Side-chain choices for a nanobody against a DUF4373 domain-containing protein

How do you bind a surface where acidic side chains lie right beside nonpolar ones? Carboxylates are costly to take out of water unless they get a polar partner, while hydrocarbon is better off covered. That is the problem posed by a patch of helices and loops on our target, a DUF4373 domain-containing protein from Coriobacteriia.

Here is the target: MAKITQADIEDAAKNPLKYFSHDSHAAEDTKCRRLLRRCGMEGYGRWWRLCELLAAEDGHRVSVADAEDEELLAESLSFDGTDELGAFLITLTDCGLISMPGDGFISAQLVTEASLYFGKKRASGGKGGSNRGSKGA

And here is the starting nanobody: EVQLVESGGGVVQPGGSLRLSCAASGFTFIISGMAWYRQAAGIERELIASINIASYAIYVDSVKGRFTISRDNSENTMYLQMNSLRAEDTGLYYCARRSPRSTEYDYWGQGTLVTVSS

The two are predicted to dock like this:
């Protein structure tokens, strides 16, 4: 069997996810508790909708590179305008849930970690189904 | 009430630099898209640079590499750093706020004059 490499994992991790794990205790995480306190269940729902959009996107980033992309994202998250979207994105950033580094894209570590997990499984499955050892990252 | 106040304009020689400021009040700055427009004599205002809620900047080709738009959300202020200035950069410079309900800009300041001449 050929050994899987980090490059193999990263390449497979870019592919859109059809699904990803939703921790049954997600609302108890400190970052999500901060979100719930500030935005209630409506904001929590929008956060998971954003995670769905990120997971389904190739490369797992959502564009806010121009005004139309902002309006489309606002609509996808059920906002009436980009002012509400902006307030929400700033809140998510302050909670530690997303990254907006100024390149016109949004990402979330939760989805990045999920995509690496599935990338590792897909690389391992393509090499005969045996999992490499149990040592974690 | 929305207010946008530009400053930092002046007279400069070709190749020189200026930094423009736009002080914003009367709205929540951090969640608003902002832009710089320029108006030369006898023509319509043109968008030259914009910066959005994610701090992503877009420039027209004529200023790319020479101008840098930025924002300081803690000071409710937008900036335009203008380097390698040319005579054709002469004009009245406005800051503008993007409408929260459309892709259009709905408020402009009074403008600050930039003159590039020897």
């Amino acid at each position: 069997m050929a050994k899987i490499t980090q490059a193999d994992i990263e390449d497979a991790a870019k592919n859109p996810l059809k699904y990803f794990s939703h921790d049954s205790h997600a609302a108890e995480d400190t970052k999500c508790r901060r979100l719930l306190r500030r935005c209630g269940m409506e904001g929590y729902g929008r956060w998971w909708r954003l995670c769905e959009l990120l997971a389904a996107e190739d490369g797992h980033r959502v564009s806010v590179a121009d005004a139309e992309d902002e309006e489309l994202l606002a609509e996808s998250l059920s906002f009436d305008g980009t002012d509400e979207l902006g307030a929400f994105l700033i809140t998510l950033t302050d909670c530690g849930l997303i990254s907006m580094p100024g390149d016109g894209f949004i990402s979330a570590q939760l989805v990045t970690e999920a995509s690496l997990y599935f990338g590792k499984k897909r690389a391992s499955g393509g090499k005969g189904g045996s999992n490499r050892g149990s040592k974690g990252a | 009430e929305v207010q946008l106040v530009e400053s930092g304009g002046g007279v400069v020689q070709p190749g020189g630099s200026l930094r423009l400021s736009c002080a914003a009040s009367g709205f929540t700055f951090i969640i608003s898209g902002m832009a710089w427009y320029r108006q030369a004599a006898g023509i319509e205002r043109e968008l030259i640079a914009s910066i959005n809620i994610a701090s992503y900047a877009i420039y027209v080709d004529s200023v790319k590499g020479r101008f840098t738009i930025s924002r300081d959300n803690s000071e409710n202020t937008m900036y335009l750093q203008m380097n390698s200035l040319r005579a054709e950069d002469t004009g009245l410079y406005y800051c503008a706020r993007r409408s929260p309900r459309s892709t259009e800009y709905d408020y402009w300041g009074q403008g600050t004059l930039v003159t590039v001449s020897s």

All the structures and binding outcomes we discuss are computed predictions, and none comes from an experiment. Numbering runs sequentially along each chain, without an antibody scheme.

At the start, the nanobody's CDR1 rests on the target helix around G86, its CDR2 reaches the target loops around V64 and G104, and its CDR3 lies near target E70 and T82. Every substitution is made in the nanobody, on the best design so far, which we call the parent.

We begin with I58->E in CDR2 and S99->M in CDR3. I58 rests against target D66, and S99 just grazes target T82. The predicted effect is negative, so we keep the parent. No reliable binding pose emerges. A glutamate beside D66 may be repelled, but we cannot separate that from the methionine's effect.

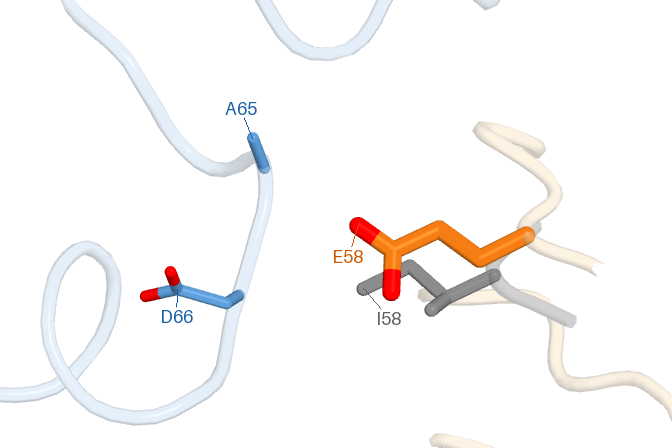
I58->E beside target A65 and D66, with the old side chain gray, the new one orange and the target residues blue. The close-ups each come from a single predicted structure, whose polar contacts are dashed; the description keeps to bonds found in a majority of the models.

Next is R101->K in CDR3, where the arginine brushes target E71, D80 and G81. This is predicted to be tolerated, with no real gain, and the parent stays. The lysine forms a salt bridge with target D83, so a new ion pair need not improve a design.

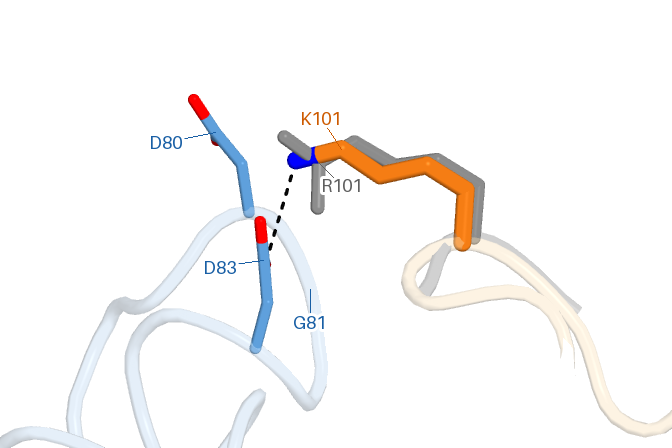
R101->K with target D80, G81 and D83.

Now take I31->Y in CDR1 with I53->V in CDR2. I31 lies against target D83, G86 and A87, and I53 also touches G86. The design is inferior by the score and is dropped. Its placement is uncertain. Tyrosine may crowd the helix, or valine may reach too little of it.

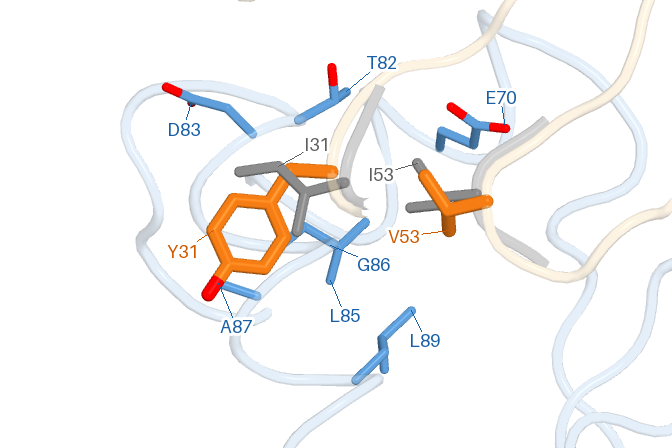
I31->Y and I53->V laid onto the parent's pose, near target D83, G86, A87 and L89.

What about S55->T in CDR2? The serine makes only glancing contact with target G102. The substitution is predicted to be damaging, and we keep serine. There is no dependable pose, and so faint an original contact does not explain the loss.

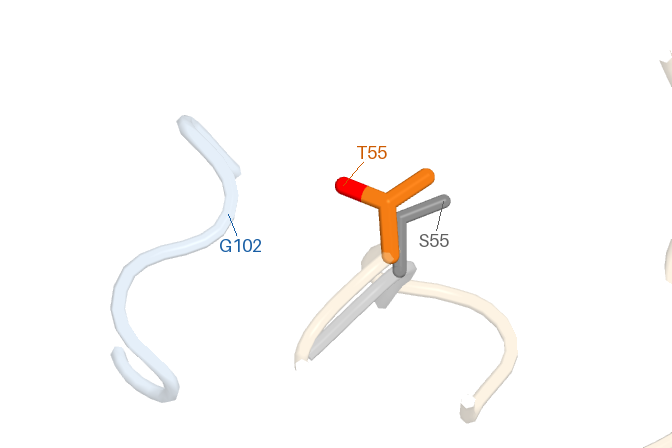
S55->T beside target G102.

We turn to I53->F, replacing the isoleucine that touches target G86. The predicted effect is large and positive, and this becomes the parent. The phenylalanine contacts target V64, E70, L85, G86, L89 and M100. Its ring probably fills a mostly nonpolar hollow that isoleucine only begins to enter.

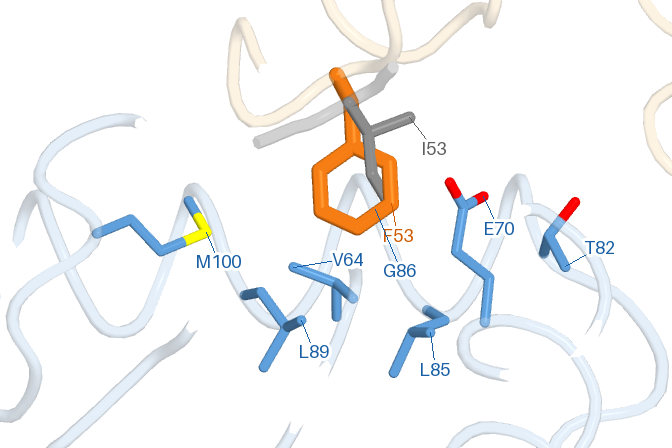
I53->F among target V64, E70, L85, G86, L89 and M100.

The next design pairs F53->W with T103->S in CDR3. F53 holds the contacts just described, and T103 leans on target A67. The pair is predicted to be severely damaging and is discarded. No trustworthy pose remains. Tryptophan may be too bulky for the hollow, though the serine could share the blame.

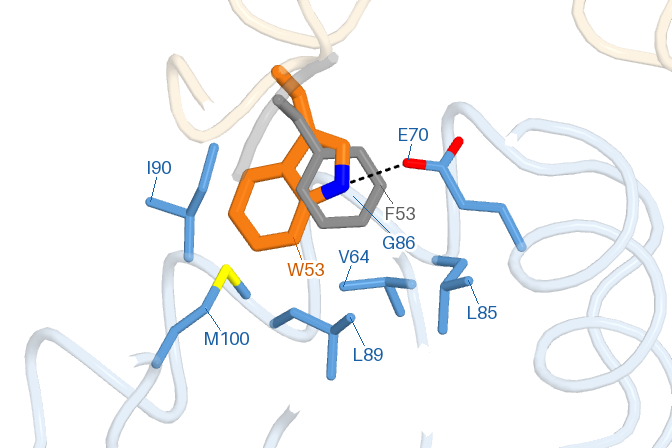
F53->W with target V64, E70, L85, L89 and M100.

Consider I31->V with A54->F in CDR2. I31 sits on target D83, G86 and A87, while A54 skims target V64, M100 and G102. The predicted effect is neutral, so the parent stands. Valine keeps the helix contacts, F54 settles against V64 and M100, and nanobody R101 and S102 gain hydrogen bonds to target D80 and E71, respectively. But nanobody F53 loses V64, so the gains and losses may cancel.

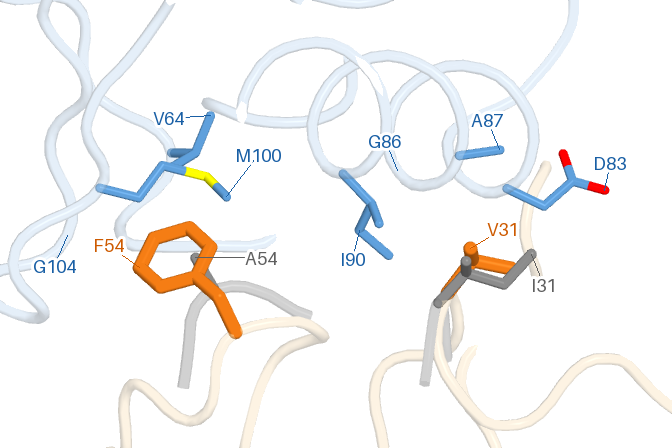
I31->V and A54->F with target V64, D83, G86, A87 and M100.

Now T103->W comes alone, replacing the threonine against target A67. By the score, this design is inferior, and threonine stays. Tryptophan touches target A67, E68 and E71 and hydrogen bonds to E71. Those added contacts do not explain the result, although covering acidic groups with a large ring may carry a cost.

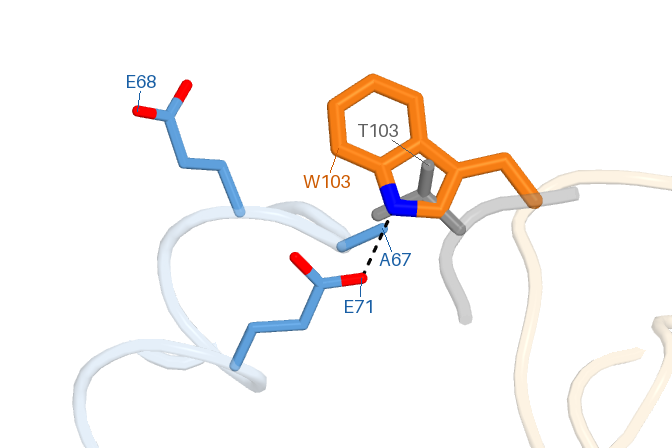
T103->W with target A67, E68 and E71.

With F53->T, we replace the ring lying among target V64, L85, L89 and M100. The predicted effect is strongly negative, and we retain phenylalanine. The nanobody can no longer be placed with confidence. A small polar side chain presumably leaves the hollow unfilled.

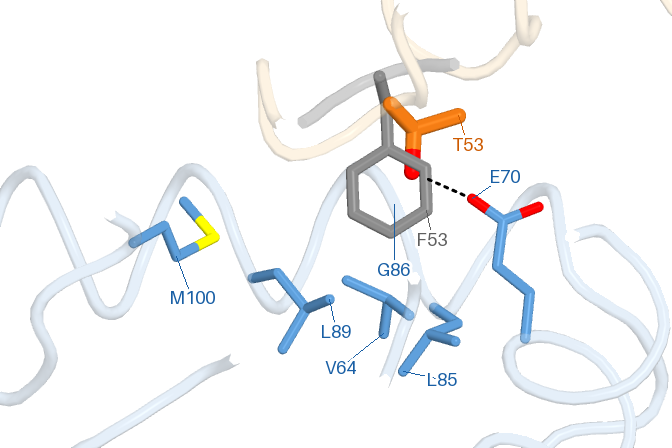
F53->T among target V64, E70, L85, G86, L89 and M100.

Here I31->V appears again, with Y56->N in CDR2. I31 contacts target D83, G86 and A87, and Y56 lies over target A65, D103 and G104. The combination is predicted to be advantageous, and both substitutions enter the parent. Valine touches D83 and A87, while asparagine hydrogen bonds to the backbone of A65 and G104. Either an easier fit on the helix or those new bonds might account for the gain.

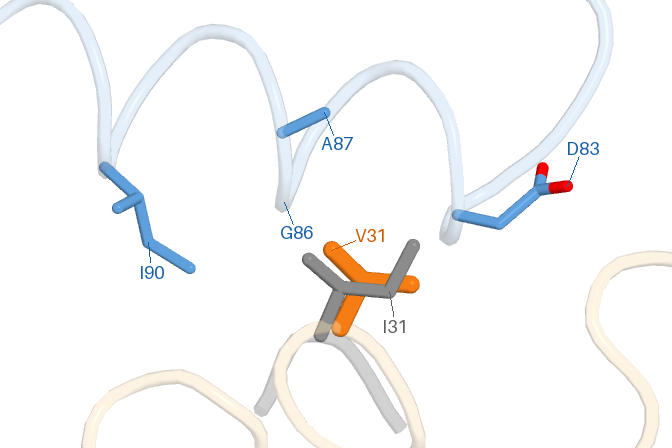
I31->V against target D83, G86, A87 and I90.

Next come G33->A in CDR1 and R101->G. G33 has no consistent target contact, and R101 only brushes target E71, D80, G81 and D83. This design is far inferior by the score, and we leave it behind. Alanine finds no steady partner, glycine grazes target T82, and nanobody P100 loses its backbone hydrogen bonding to T82. Either substitution may disturb the loops, glycine by adding flexibility or alanine by taking up room.

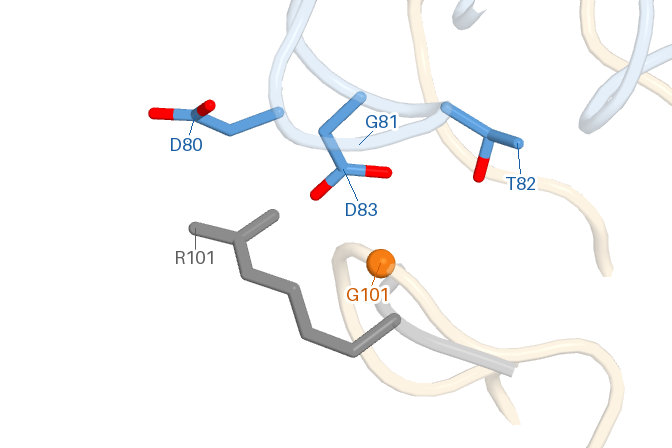
R101->G near target D80, G81, T82 and D83.

We move to R98->Y in CDR3. The arginine rests on target A67 and forms a salt bridge with target E70. The substitution is predicted to be highly damaging and is not kept. No convincing pose is found, plausibly because tyrosine cannot balance the charge on E70.

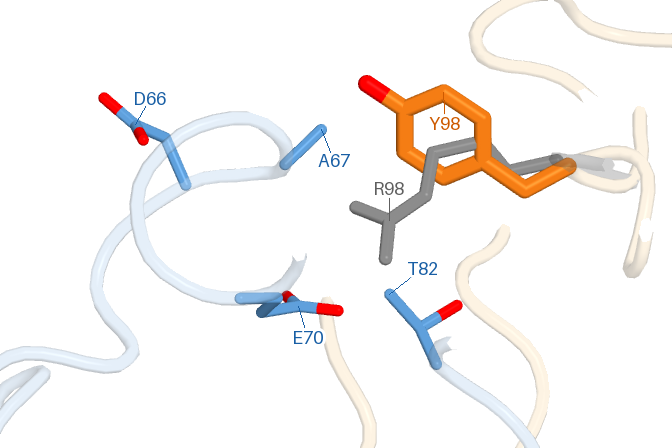
R98->Y laid onto the parent's pose, with target D66, A67, E70 and T82.

R98->Q puts a flexible, neutral amide in place of that same partner of target A67 and E70. The predicted effect is negative and large, so arginine remains. Again the pose is uncertain. With both a ring and an amide faring badly, the likely need is for arginine's positive charge and reach.

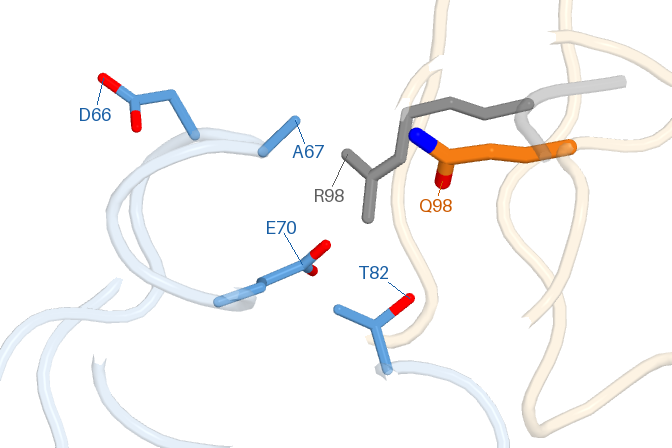
R98->Q with target D66, A67, E70 and T82.

Now we combine V31->T and F53->H. V31 touches target D83 and A87, and F53 occupies the hollow by target L89 and M100. By the score the design is greatly inferior, and the parent is unchanged. We get no reliable pose. Both substitutions bring polar atoms into packing positions, which may be the trouble, but their effects are not separated.

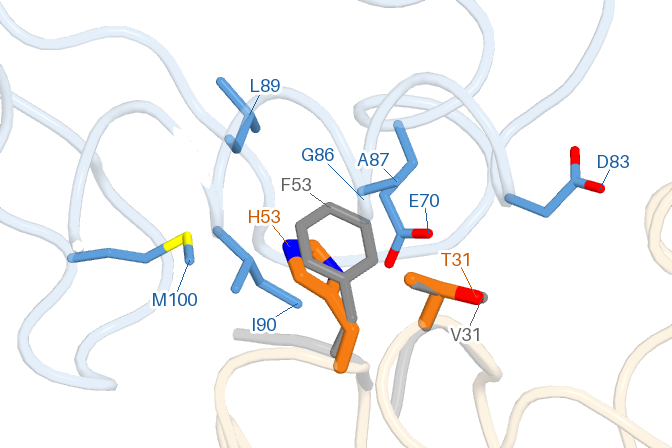
F53->H and V31->T laid onto the parent's pose, with target E70, D83, A87, L89 and M100.

Then we have N56->Y with R101->K. N56 hydrogen bonds to the backbone of target A65 and G104, and R101 lightly touches target E71, D80, G81 and D83. The design is superior by the score and becomes the parent. Tyrosine again covers target A65, D103 and G104, while lysine makes only light contact. Nanobody P100 trades one hydrogen bond to target T82 for one to the backbone of D83, and nanobody T103 now presses against E71. CDR3 may be better seated, but since lysine alone was neutral in an earlier parent, we cannot assign the credit.

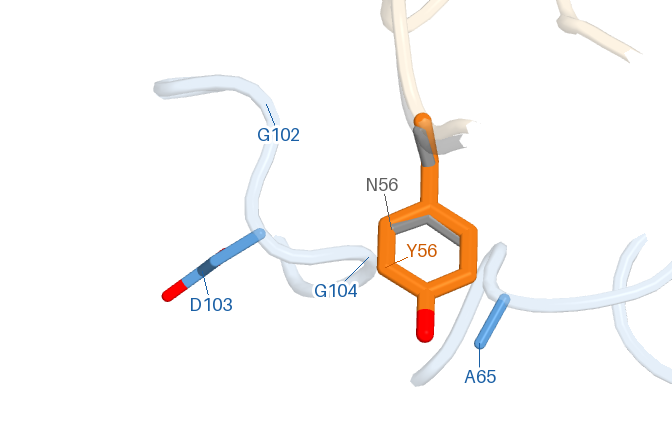
N56->Y with target A65, G102, D103 and G104.

Next door to the lysine, S102->H replaces a serine that skims target E71 and T82. Histidine is predicted to be tolerated, leaving the design about level, and is not adopted. It touches the same residues just as lightly, which may explain the indifference, although nanobody T103 loses its backbone hydrogen bond to E71.

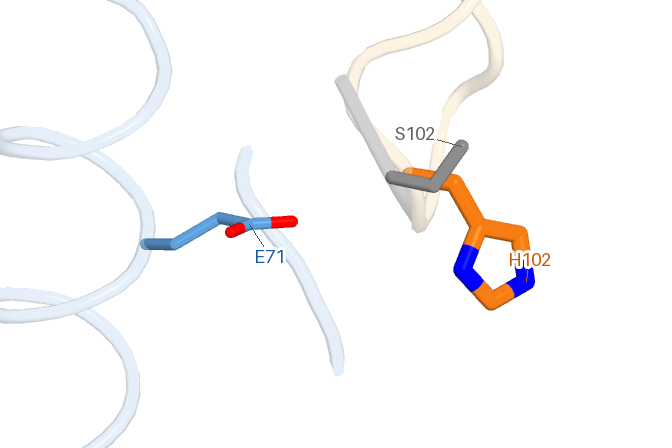
S102->H beside target E71.

Take P100->R, also in CDR3. The proline rests on target D83, and its backbone hydrogen bonds to the backbone of target T82 and D83. The predicted effect is negative, so proline stays. Arginine keeps contact with D83 and adds a salt bridge to it, but the backbone bonds disappear, as does the packing of nanobody N52 against target E70. Proline's rigidity probably holds a loop shape worth more than the ion pair.

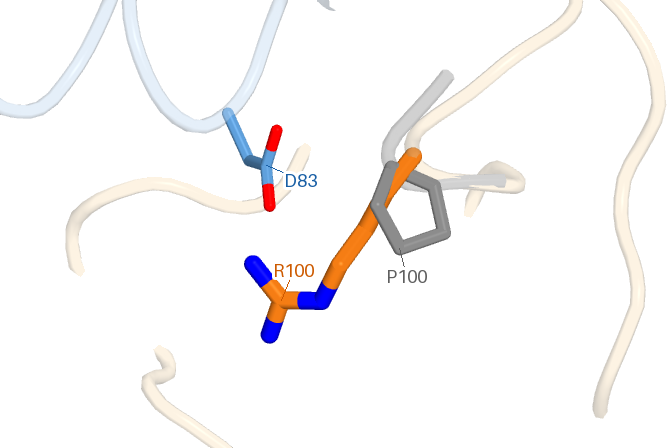
P100->R beside target D83.

The best design of the series carries I31->V, I53->F and R101->K. It is far superior to the start by the score, and its interface is predicted with confidence.

Its sequence is: EVQLVESGGGVVQPGGSLRLSCAASGFTFIVSGMAWYRQAAGIERELIASINFASYAIYVDSVKGRFTISRDNSENTMYLQMNSLRAEDTGLYYCARRSPKSTEYDYWGQGTLVTVSS

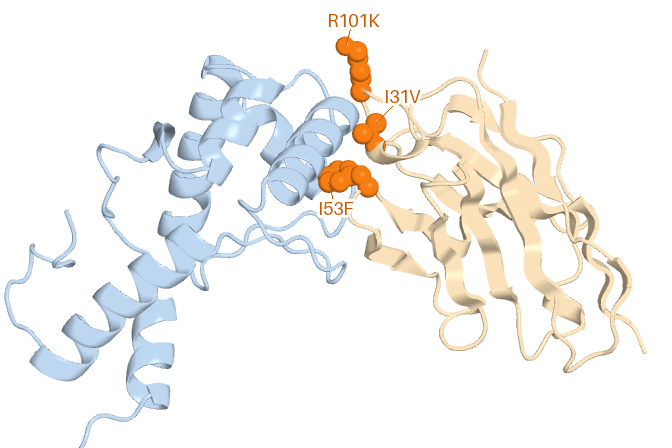
The final complex, with the target pale blue, the nanobody pale orange and the side chains that differ from the start as orange spheres.

So what does this target want? The predictions most clearly favor phenylalanine at nanobody position 53, among target V64, L85, L89 and M100, and arginine at 98, paired with target E70. They also favor proline at 100, with its backbone bonded to target T82 and D83. Around these, the best design places aliphatic I30 and V31 on the target helix, uses N52 to hydrogen bond with target V64 and E70, and lays Y56 and I58 against the target's loops, though these roles are not tested singly.

On the nanobody, the predictions disfavor a small polar residue at 53, neutral replacements at 98, threonine at 55 and tryptophan at 103. Paired substitutions also suggest caution with other rings at 53, an acid at 58, and adding or removing loop glycines. Above all, they favor a well-fitted nonpolar ring, a well-placed positive charge and intact backbone hydrogen bonds over simply adding contacts.